# Interface edits in a nanobody against an Mrr domain-containing protein

The target was a type IV restriction endonuclease Mrr domain-containing protein from Candidatus Wolfebacteria, possibly represented by a single domain. The binder was a 116-residue nanobody.

Target sequence: MTIFVSFFVAGNSGTVPHESISMRIIEHTLPDSIGVFGSWVALEDSELETLDVNSLIDHLISRLRAVSSGNSDAGAYHALMVGILEFIFYPNLINPVKELEINQGRKRIDISFDNGAPPDGFFYRLQHSFQIPCPYIFFECKNYSRDVSNPELDQMIGRLSPNRGRFGIIVCRNIEDEDAFLKRCADSYKDQHGLIVPLTDADITQILEQKKAGILHFEEDILTEKARKIMT

Starting nanobody: QVQLVESGGGLVRTGGSLRLSCAASGSINEILYAKWYRQAPGLQREWIATINNLGETYYASSVEGRFTGSRENEETVYLYLNNLEPEDTAVYYCEVNFPGSWDDYWGQGTQVTVSS

Backbone model:
């Protein structure tokens, strides 16, 4: 049993005060996943040291690099991504669900979060500025050595609906020709299927490094830049 | 062309109050959200408050309980600064976002000086 420690840092919105860090135990199932996150229980029950966020970030980056691309490690990649995405998007995205079943179990979403976004920023703009409903934020995880393309977009489109939302993120290892993929995302957006943006290992690593450097909300800058390219 | 004007700064004694204003002008839609920042000499710019088009407000812990944001109308937001302390001395900026754009707009800032 792997225990994830979920914590939050005061964000750009300030919805959670910086000095009031709230910590909780999150149980995650990660194949081969020893030591991905620290233990929240130890912090509550003792005089323990302050949780070292920088060590956690270094650990997450190291684990991401250690997971091989391909089908045999796809489960490990997906489980790690739940933890990484929860850390990156906390507190804006909350209540992660892995392998969410929809349509009475006939379809599955790899990762779903509730949209708890503050009254500003990227997710607020999606709903209130661009009329893109996103009560949930869906992530599809592709542990491929090759580029994602139209089949992966079509799969995500099949998970979107007016009631579940019209926004999703494809997380994948690498996109050699990202501009070409963003143009496919733009075609999907113009055809009114939804807004779908990619995040790669490079994007994730950069977001984590910026958090370690104390730069808040860099994940929203990356998402905004990709959305701008897709929507214009 | 959008222009943002912050106003209401000035010199005030410790324990005093000020009302800052952030007004947008030009052919634009309603302010979607406005964020207040401040920058003291030699320090990094810090976020202090947000107010959105639904009237929801959020504050940094350093100012919560003392500062209050409000929305006057579609084009103007206020920040009420109460129980001011010398540590609140800074240039105060507003940043705004509008519907239909990914661009953010910044004002030139308004100086707040709190004397002991």
């Amino acid at each position: 049993m792997t225990i994830f420690v979920s914590f939050f840092v005061a964000g750009n919105s300030g919805t959670v005060p910086h000095e009031s860090i709230s910590m909780r135990i999150i149980e995650h199932t990660l194949p081969d996943s020893i030591g991905v996150f620290g233990s929240w229980v130890a912090l509550e029950d003792s005089e323990l040291e302050t949780l070292d966020v920088n060590s956690l970030i270094d650990h997450l980056i190291s684990r991401l690099r250690a997971v091989s691309s391909g089908n045999s490690d796809a489960g490990a990649y997906h489980a790690l991504m739940v933890g990484i995405l929860e850390f990156i998007f906390y507190p804006n995205l909350i209540n992660p669900v892995k392998e969410l079943e929809i349509n009475q179990g006939r379809k599955r979403i790899d990762i779903s979060f509730d949209n708890g976004a503050p009254p500003d920023g990227f997710f607020y703009r999606l709903q209130h500025s661009f009329q893109i409903p996103c009560p949930y934020i869906f992530f599809e995880c592709k542990n491929y050595s090759r580029d994602v393309s139209n089949p992966e977009l079509d799969q995500m489109i099949g998970r979107l609906s007016p009631n579940r939302g019209r926004f999703g993120i494809i997380v994948c290892r690498n996109i050699e020709d990202e501009d070409a993929f963003l143009k496919r995302c733009a075609d999907s957006y113009k055809d009114q299927h939804g807004l779908i943006v990619p995040l790669t290992d490079a994007d994730i690593t950069q977001i984590l490094e910026q958090k370690k450097a104390g730069i808040l909300h860099f994940e929203e800058d990356i998402l905004t830049e990709k959305a701008r390219k897709i929507m214009t | 062309q959008v222009q943002l004007v912050e106003s209401g700064g000035g010199l005030v004694r410790t324990g005093g109050s000020l009302r800052l204003s952030c007004a947008a002008s030009g052919s634009i839609n309603e302010i979607l959200y406005a964020k207040w920042y401040r920058q003291a000499p030699g320090l990094q710019r810090e976020w202090i408050a947000t107010i959105n088009n639904l009237g929801e407000t959020y504050y940094a812990s350093s100012v919560e309980g003392r500062f209050t944001g409000s929305r006057e109308n579609e084009e103007t937001v206020y920040l009420y600064l109460n129980n001011l302390e010398p540590e609140d001395t800074a240039v105060y900026y507003c940043e705004v976002n509008f519907p239909g754009s990914w661009d953010d707009y910044w004002g030139q800032g308004t100086q707040v000086t709190v004397s002991s």

The site comprised a target loop (Pro119 to Gly121) and two helical stretches, one bearing Tyr124, Arg125, Ser129 and Phe130, the other Thr224, Ala227, Arg228 and Met231. Residues were numbered sequentially along each chain, without an antibody scheme. All structures and changes in binding were computed, and none was verified experimentally.

## CDR1 and the edges of the site

Relative to the starting design, Ile28Pro + Leu32Val + Tyr58Arg + Pro99Met was predicted to bind far better. In CDR1, Leu32 had rested against target Tyr124, Arg125 and His128, whereas the shorter Val32 met Tyr124 and Ser129. In CDR3, Met99 lay against target Ser129, which proline had only grazed. Arg58 in CDR2 kept the contact with target Pro119, and position 28 made no lasting contact before or after. The nanobody shifted on the target, perhaps into a better fit, but no single edit could be credited. All four were carried forward as the running best.

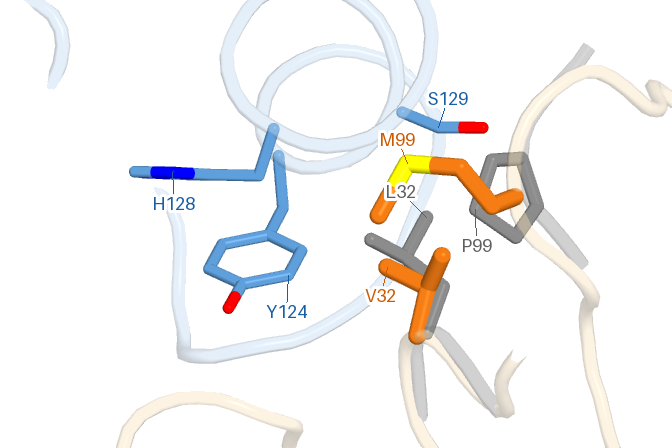
Leu32Val and Pro99Met near target Tyr124, His128 and Ser129, with the old binder superposed on the new pose (old side chains gray, new ones orange, target residues blue). Each close-up shows one of several predicted models, with close polar atoms joined by dashes; the description keeps to bonds found in a majority of the models.

## CDR3 and the target helices

Trp102Phe improved predicted binding over the running best. Tryptophan had contacted target Phe122, Arg125, Leu126, Phe130, Thr224, Ala227, Arg228 and Met231, with backbone hydrogen bonds to both arginines. Phenylalanine gave up those bonds and the first three residues, kept the rest and reached Thr232. Binder Asn52 also stopped packing against target Pro119. The lost contacts did not explain the gain, although the smaller ring may have sat more comfortably on this largely nonpolar patch. The edit was retained in the running best.

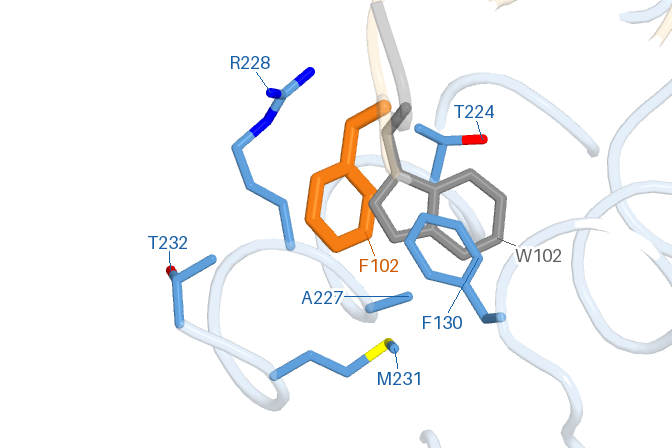
Trp102Phe among target Phe130, Thr224, Ala227, Arg228, Met231 and Thr232, with the old binder superposed on the new pose.

Lys35Phe + Glu56Asp + Asn97Ile + Phe102Trp in the binder, when compared with the running best, produced much looser modelled binding. Lys35 had touched target Asp120 and Asn97 target Arg125, while Glu56 was peripheral. The variant could not be placed reliably, so its contacts were unknown. Hydrophobic groups beside charged target residues plausibly added to the cost of restoring tryptophan.

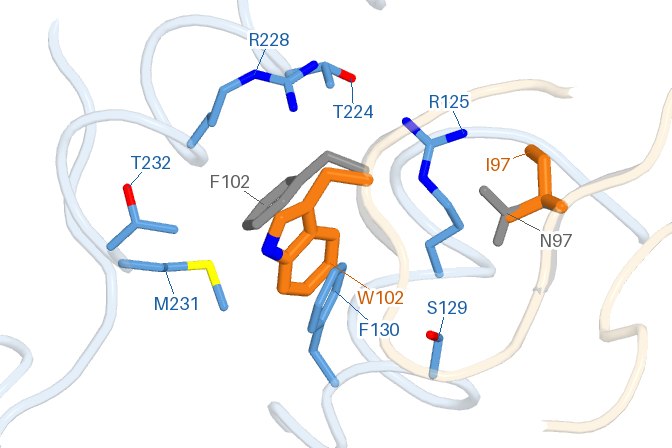
Phe102Trp and Asn97Ile near target Arg125, Phe130 and Arg228, with the variant superposed on the earlier pose.

## Around target Asp120 and Arg125

With Lys35Asn in place, computed binding was far weaker than for the running best. Lysine had lain against target Asp120, which asparagine scarcely reached. The nanobody shifted: its Val32 exchanged target Tyr124 for His128, its Tyr33 left target Gly121 and Arg125 and gained Pro119, and its Asn97 formed a hydrogen bond to target Ser129. A long, positive side chain near the aspartate probably helped to orient the binder.

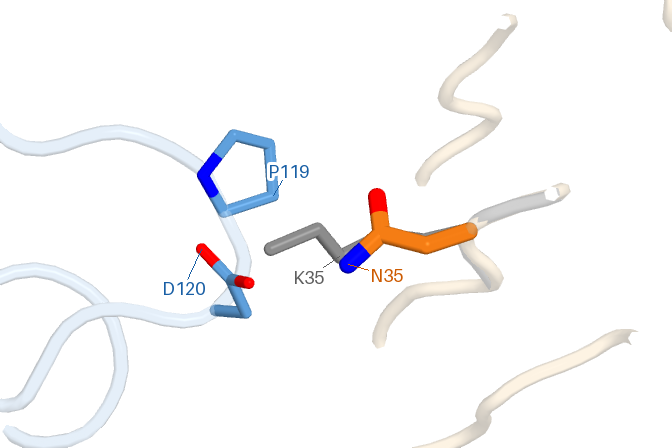
Lys35Asn beside target Pro119 and Asp120, with the old binder superposed on the new pose.

The model suggested that Val32Tyr + Tyr33Trp + Asn52Thr + Asn97Asp left affinity much lower than before. Tyr33 had spanned target Asp120, Gly121, Tyr124 and Arg125, and Asn52 had hydrogen-bonded to target Tyr124 and the Pro119 backbone. No dependable arrangement emerged for the variant. Two enlarged CDR1 side chains may have crowded the site, and threonine may have missed the asparagine's partners, but the effects could not be separated.

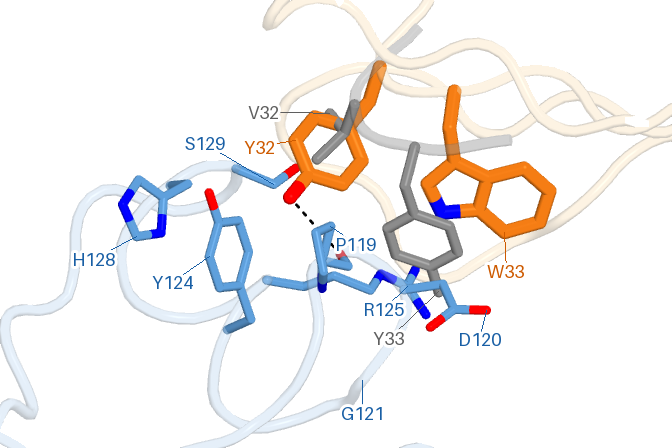
Val32Tyr and Tyr33Trp near target Asp120, Tyr124, Arg125 and Ser129.

Relative to the running best, Asp104Tyr was expected to bind far worse. Asp104 in CDR3 had formed a salt bridge with target Arg125, and after the edit the binder's position was uncertain. A bulky, neutral ring cannot supply that charge pairing, which suggested that the small carboxylate mattered.

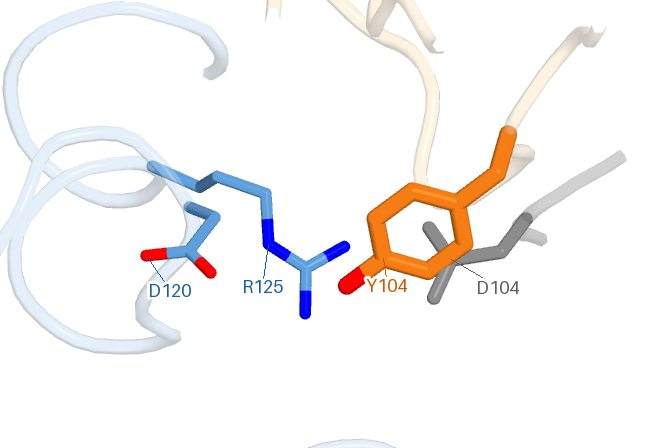
Asp104Tyr with target Asp120 and Arg125.

## Contacts across the three CDRs

Leu54Arg + Arg58Ser + Ser101Arg + Phe102Leu greatly weakened predicted binding. Leu54 had leaned on target Tyr124 and Arg58 on target Pro119, while Ser101 had skimmed target Arg125, Ser129 and Phe130. New contacts could not be assigned with confidence. Possible causes included repulsion between binder Arg101 and target Arg125, and loss of the flat aromatic surface at position 102.

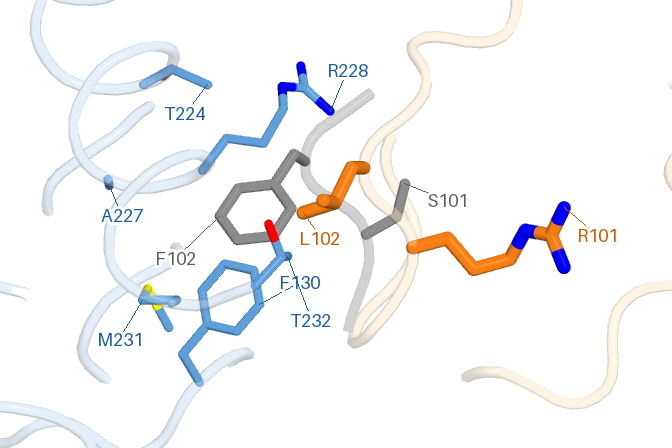
Phe102Leu and Ser101Arg near target Phe130, Arg228 and Met231, with the variant superposed on the earlier pose.

Tyr33Lys + Glu56Asp + Phe102Tyr + Asp104Asn, when compared with the running best, produced far looser computed binding. The complex had no trustworthy geometry. Binder Tyr33 and Asp104 had both engaged target Arg125, so making one positive and the other neutral probably disfavored that arginine, although the other edits could also have contributed.

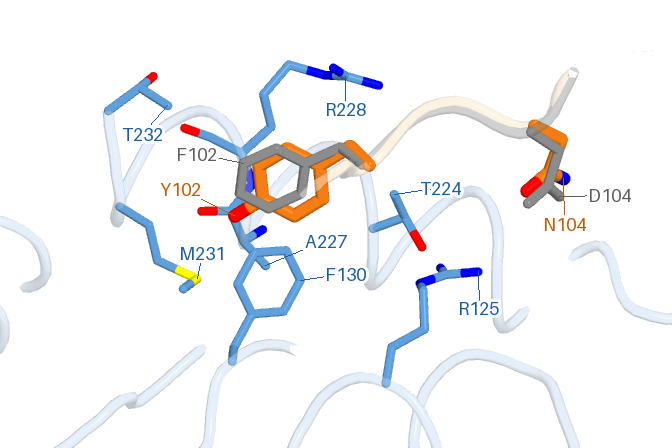
Phe102Tyr and Asp104Asn near target Arg125, Phe130 and Arg228, with the variant superposed on the earlier pose.

With Tyr33His in place, predicted binding was much weaker than for the running best. Tyrosine had bridged the target loop and adjoining helix while hydrogen-bonding to Arg125, whereas the histidine variant lacked a well-defined placement. An aromatic ring alone appeared insufficient, perhaps because histidine lacks the reach of tyrosine and its hydroxyl.

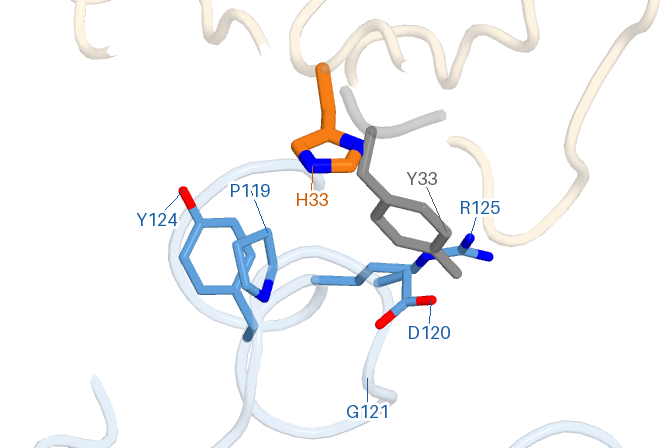
Tyr33His with target Pro119, Asp120, Gly121, Tyr124 and Arg125.

The model suggested that Phe102Tyr left affinity far lower than before. Phenylalanine had nestled among target residues including Phe130, Ala227 and Met231, but the variant's contacts could not be established. The only addition was a hydroxyl, which may have lacked room or been buried without a hydrogen-bond partner.

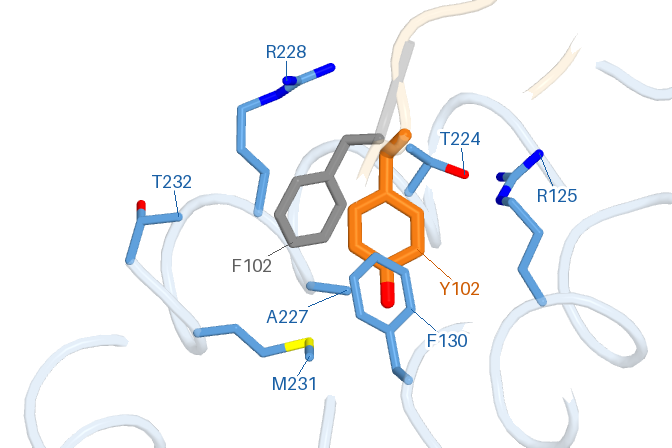
Phe102Tyr near target Phe130, Ala227 and Met231, with the variant superposed on the earlier pose.

Relative to the running best, Tyr33Leu + Arg58Trp + Phe102Asp + Asp104Glu was predicted to bind much worse. No credible binding mode was found. The edits removed the tyrosine that engaged target Arg125, put a charge where phenylalanine had met the nonpolar patch, and lengthened the acid at position 104. Whether glutamate there, or tryptophan beside target Pro119, would have been tolerated alone remained unknown.

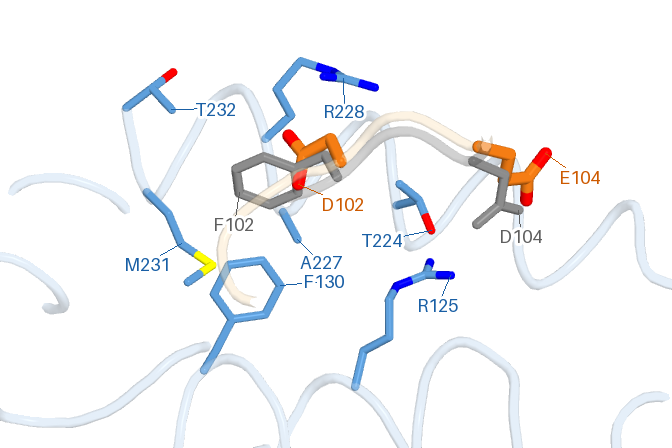
Phe102Asp and Asp104Glu near target Arg125, Phe130 and Arg228, with the variant superposed on the earlier pose.

Thr50Ser + Glu56Met + Phe98Trp + Asp103Ser sharply weakened modelled binding. Thr50 had contacted target Pro119 and hydrogen-bonded to Asp120, and binder Asp103 had formed a salt bridge with target Arg228. Glu56 and Phe98 had made only glancing contacts. The variant's orientation was unresolved, but loss of the threonine methyl and the aspartate charge offered plausible explanations.

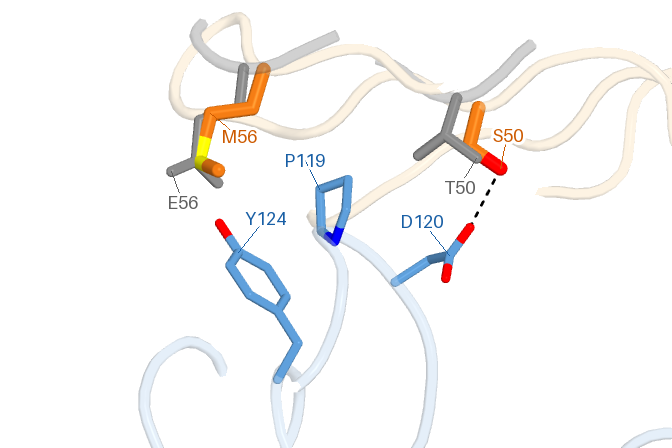
Thr50Ser and Glu56Met near target Pro119, Asp120 and Tyr124.

## The Phe130 patch and its surroundings

Pro28Ser + Val32Leu + Arg58Tyr + Phe102Trp, when compared with the running best, produced far looser predicted binding. Three of these edits restored starting residues. Leu32 regained target Arg125 and His128, and Trp102 recovered its broader footprint and backbone hydrogen bonds. Tyr58 still met target Pro119, against which binder Asn52 now packed in place of Thr50. Ser28 made no persistent contact. As with the earlier change at position 102, touching more of the target did not mean a better prediction.

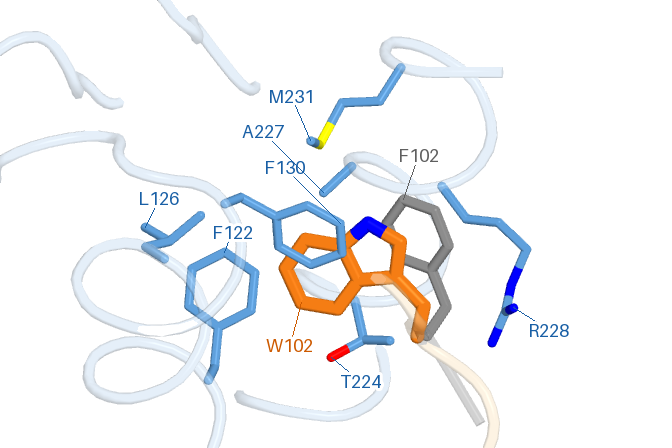
Phe102Trp among target Phe122, Leu126, Phe130, Thr224, Ala227, Arg228 and Met231.

With Phe102Asp in place, computed binding was far weaker than for the running best. The ring that had packed between target Phe130 and the Met231 helix was gone, and the binder could not be positioned with certainty. Despite the nearby target Arg228, a short carboxylate probably filled this space poorly and was costly to remove from water.

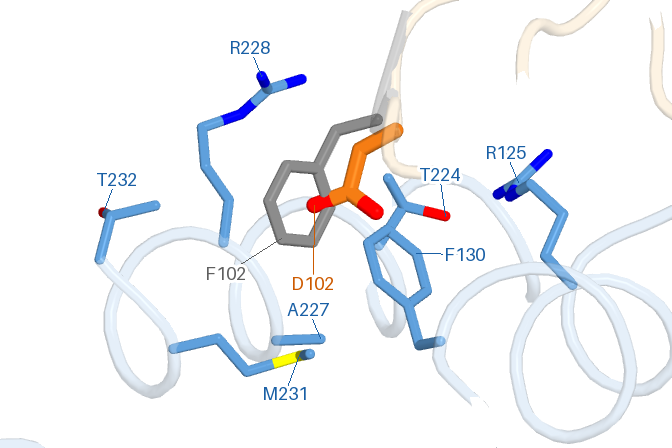
Phe102Asp near target Phe130, Arg228 and Met231, with the variant superposed on the earlier pose.

## The whole interface

The best design overall carried Ile28Pro + Leu32Val + Tyr58Arg + Pro99Met + Trp102Phe. It was predicted to bind far better than the starting nanobody, through a confidently modelled interface.

Final sequence: QVQLVESGGGLVRTGGSLRLSCAASGSPNEIVYAKWYRQAPGLQREWIATINNLGETRYASSVEGRFTGSRENEETVYLYLNNLEPEDTAVYYCEVNFMGSFDDYWGQGTQVTVSS

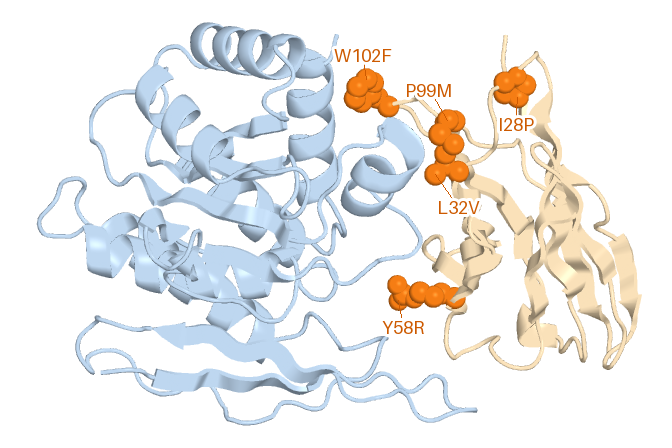
The final complex, with the target pale blue, the binder pale orange and side chains that differ from the start as orange spheres.

The predictions favored phenylalanine at binder position 102, tyrosine at 33, a long positive side chain at 35 near target Asp120, and aspartate at 104 opposite target Arg125, each supported by a single-edit variant. Contacts and combined edits gave less direct support to Asp103 opposite target Arg228, hydrogen bonding by Thr50 and Asn52, and packing by Val32, Leu54, Arg58 and Met99. The predictions argued against a larger, hydroxylated or acidic residue at 102, shorter side chains at 33 or 35, and removal of the binder's acids facing the target's arginines.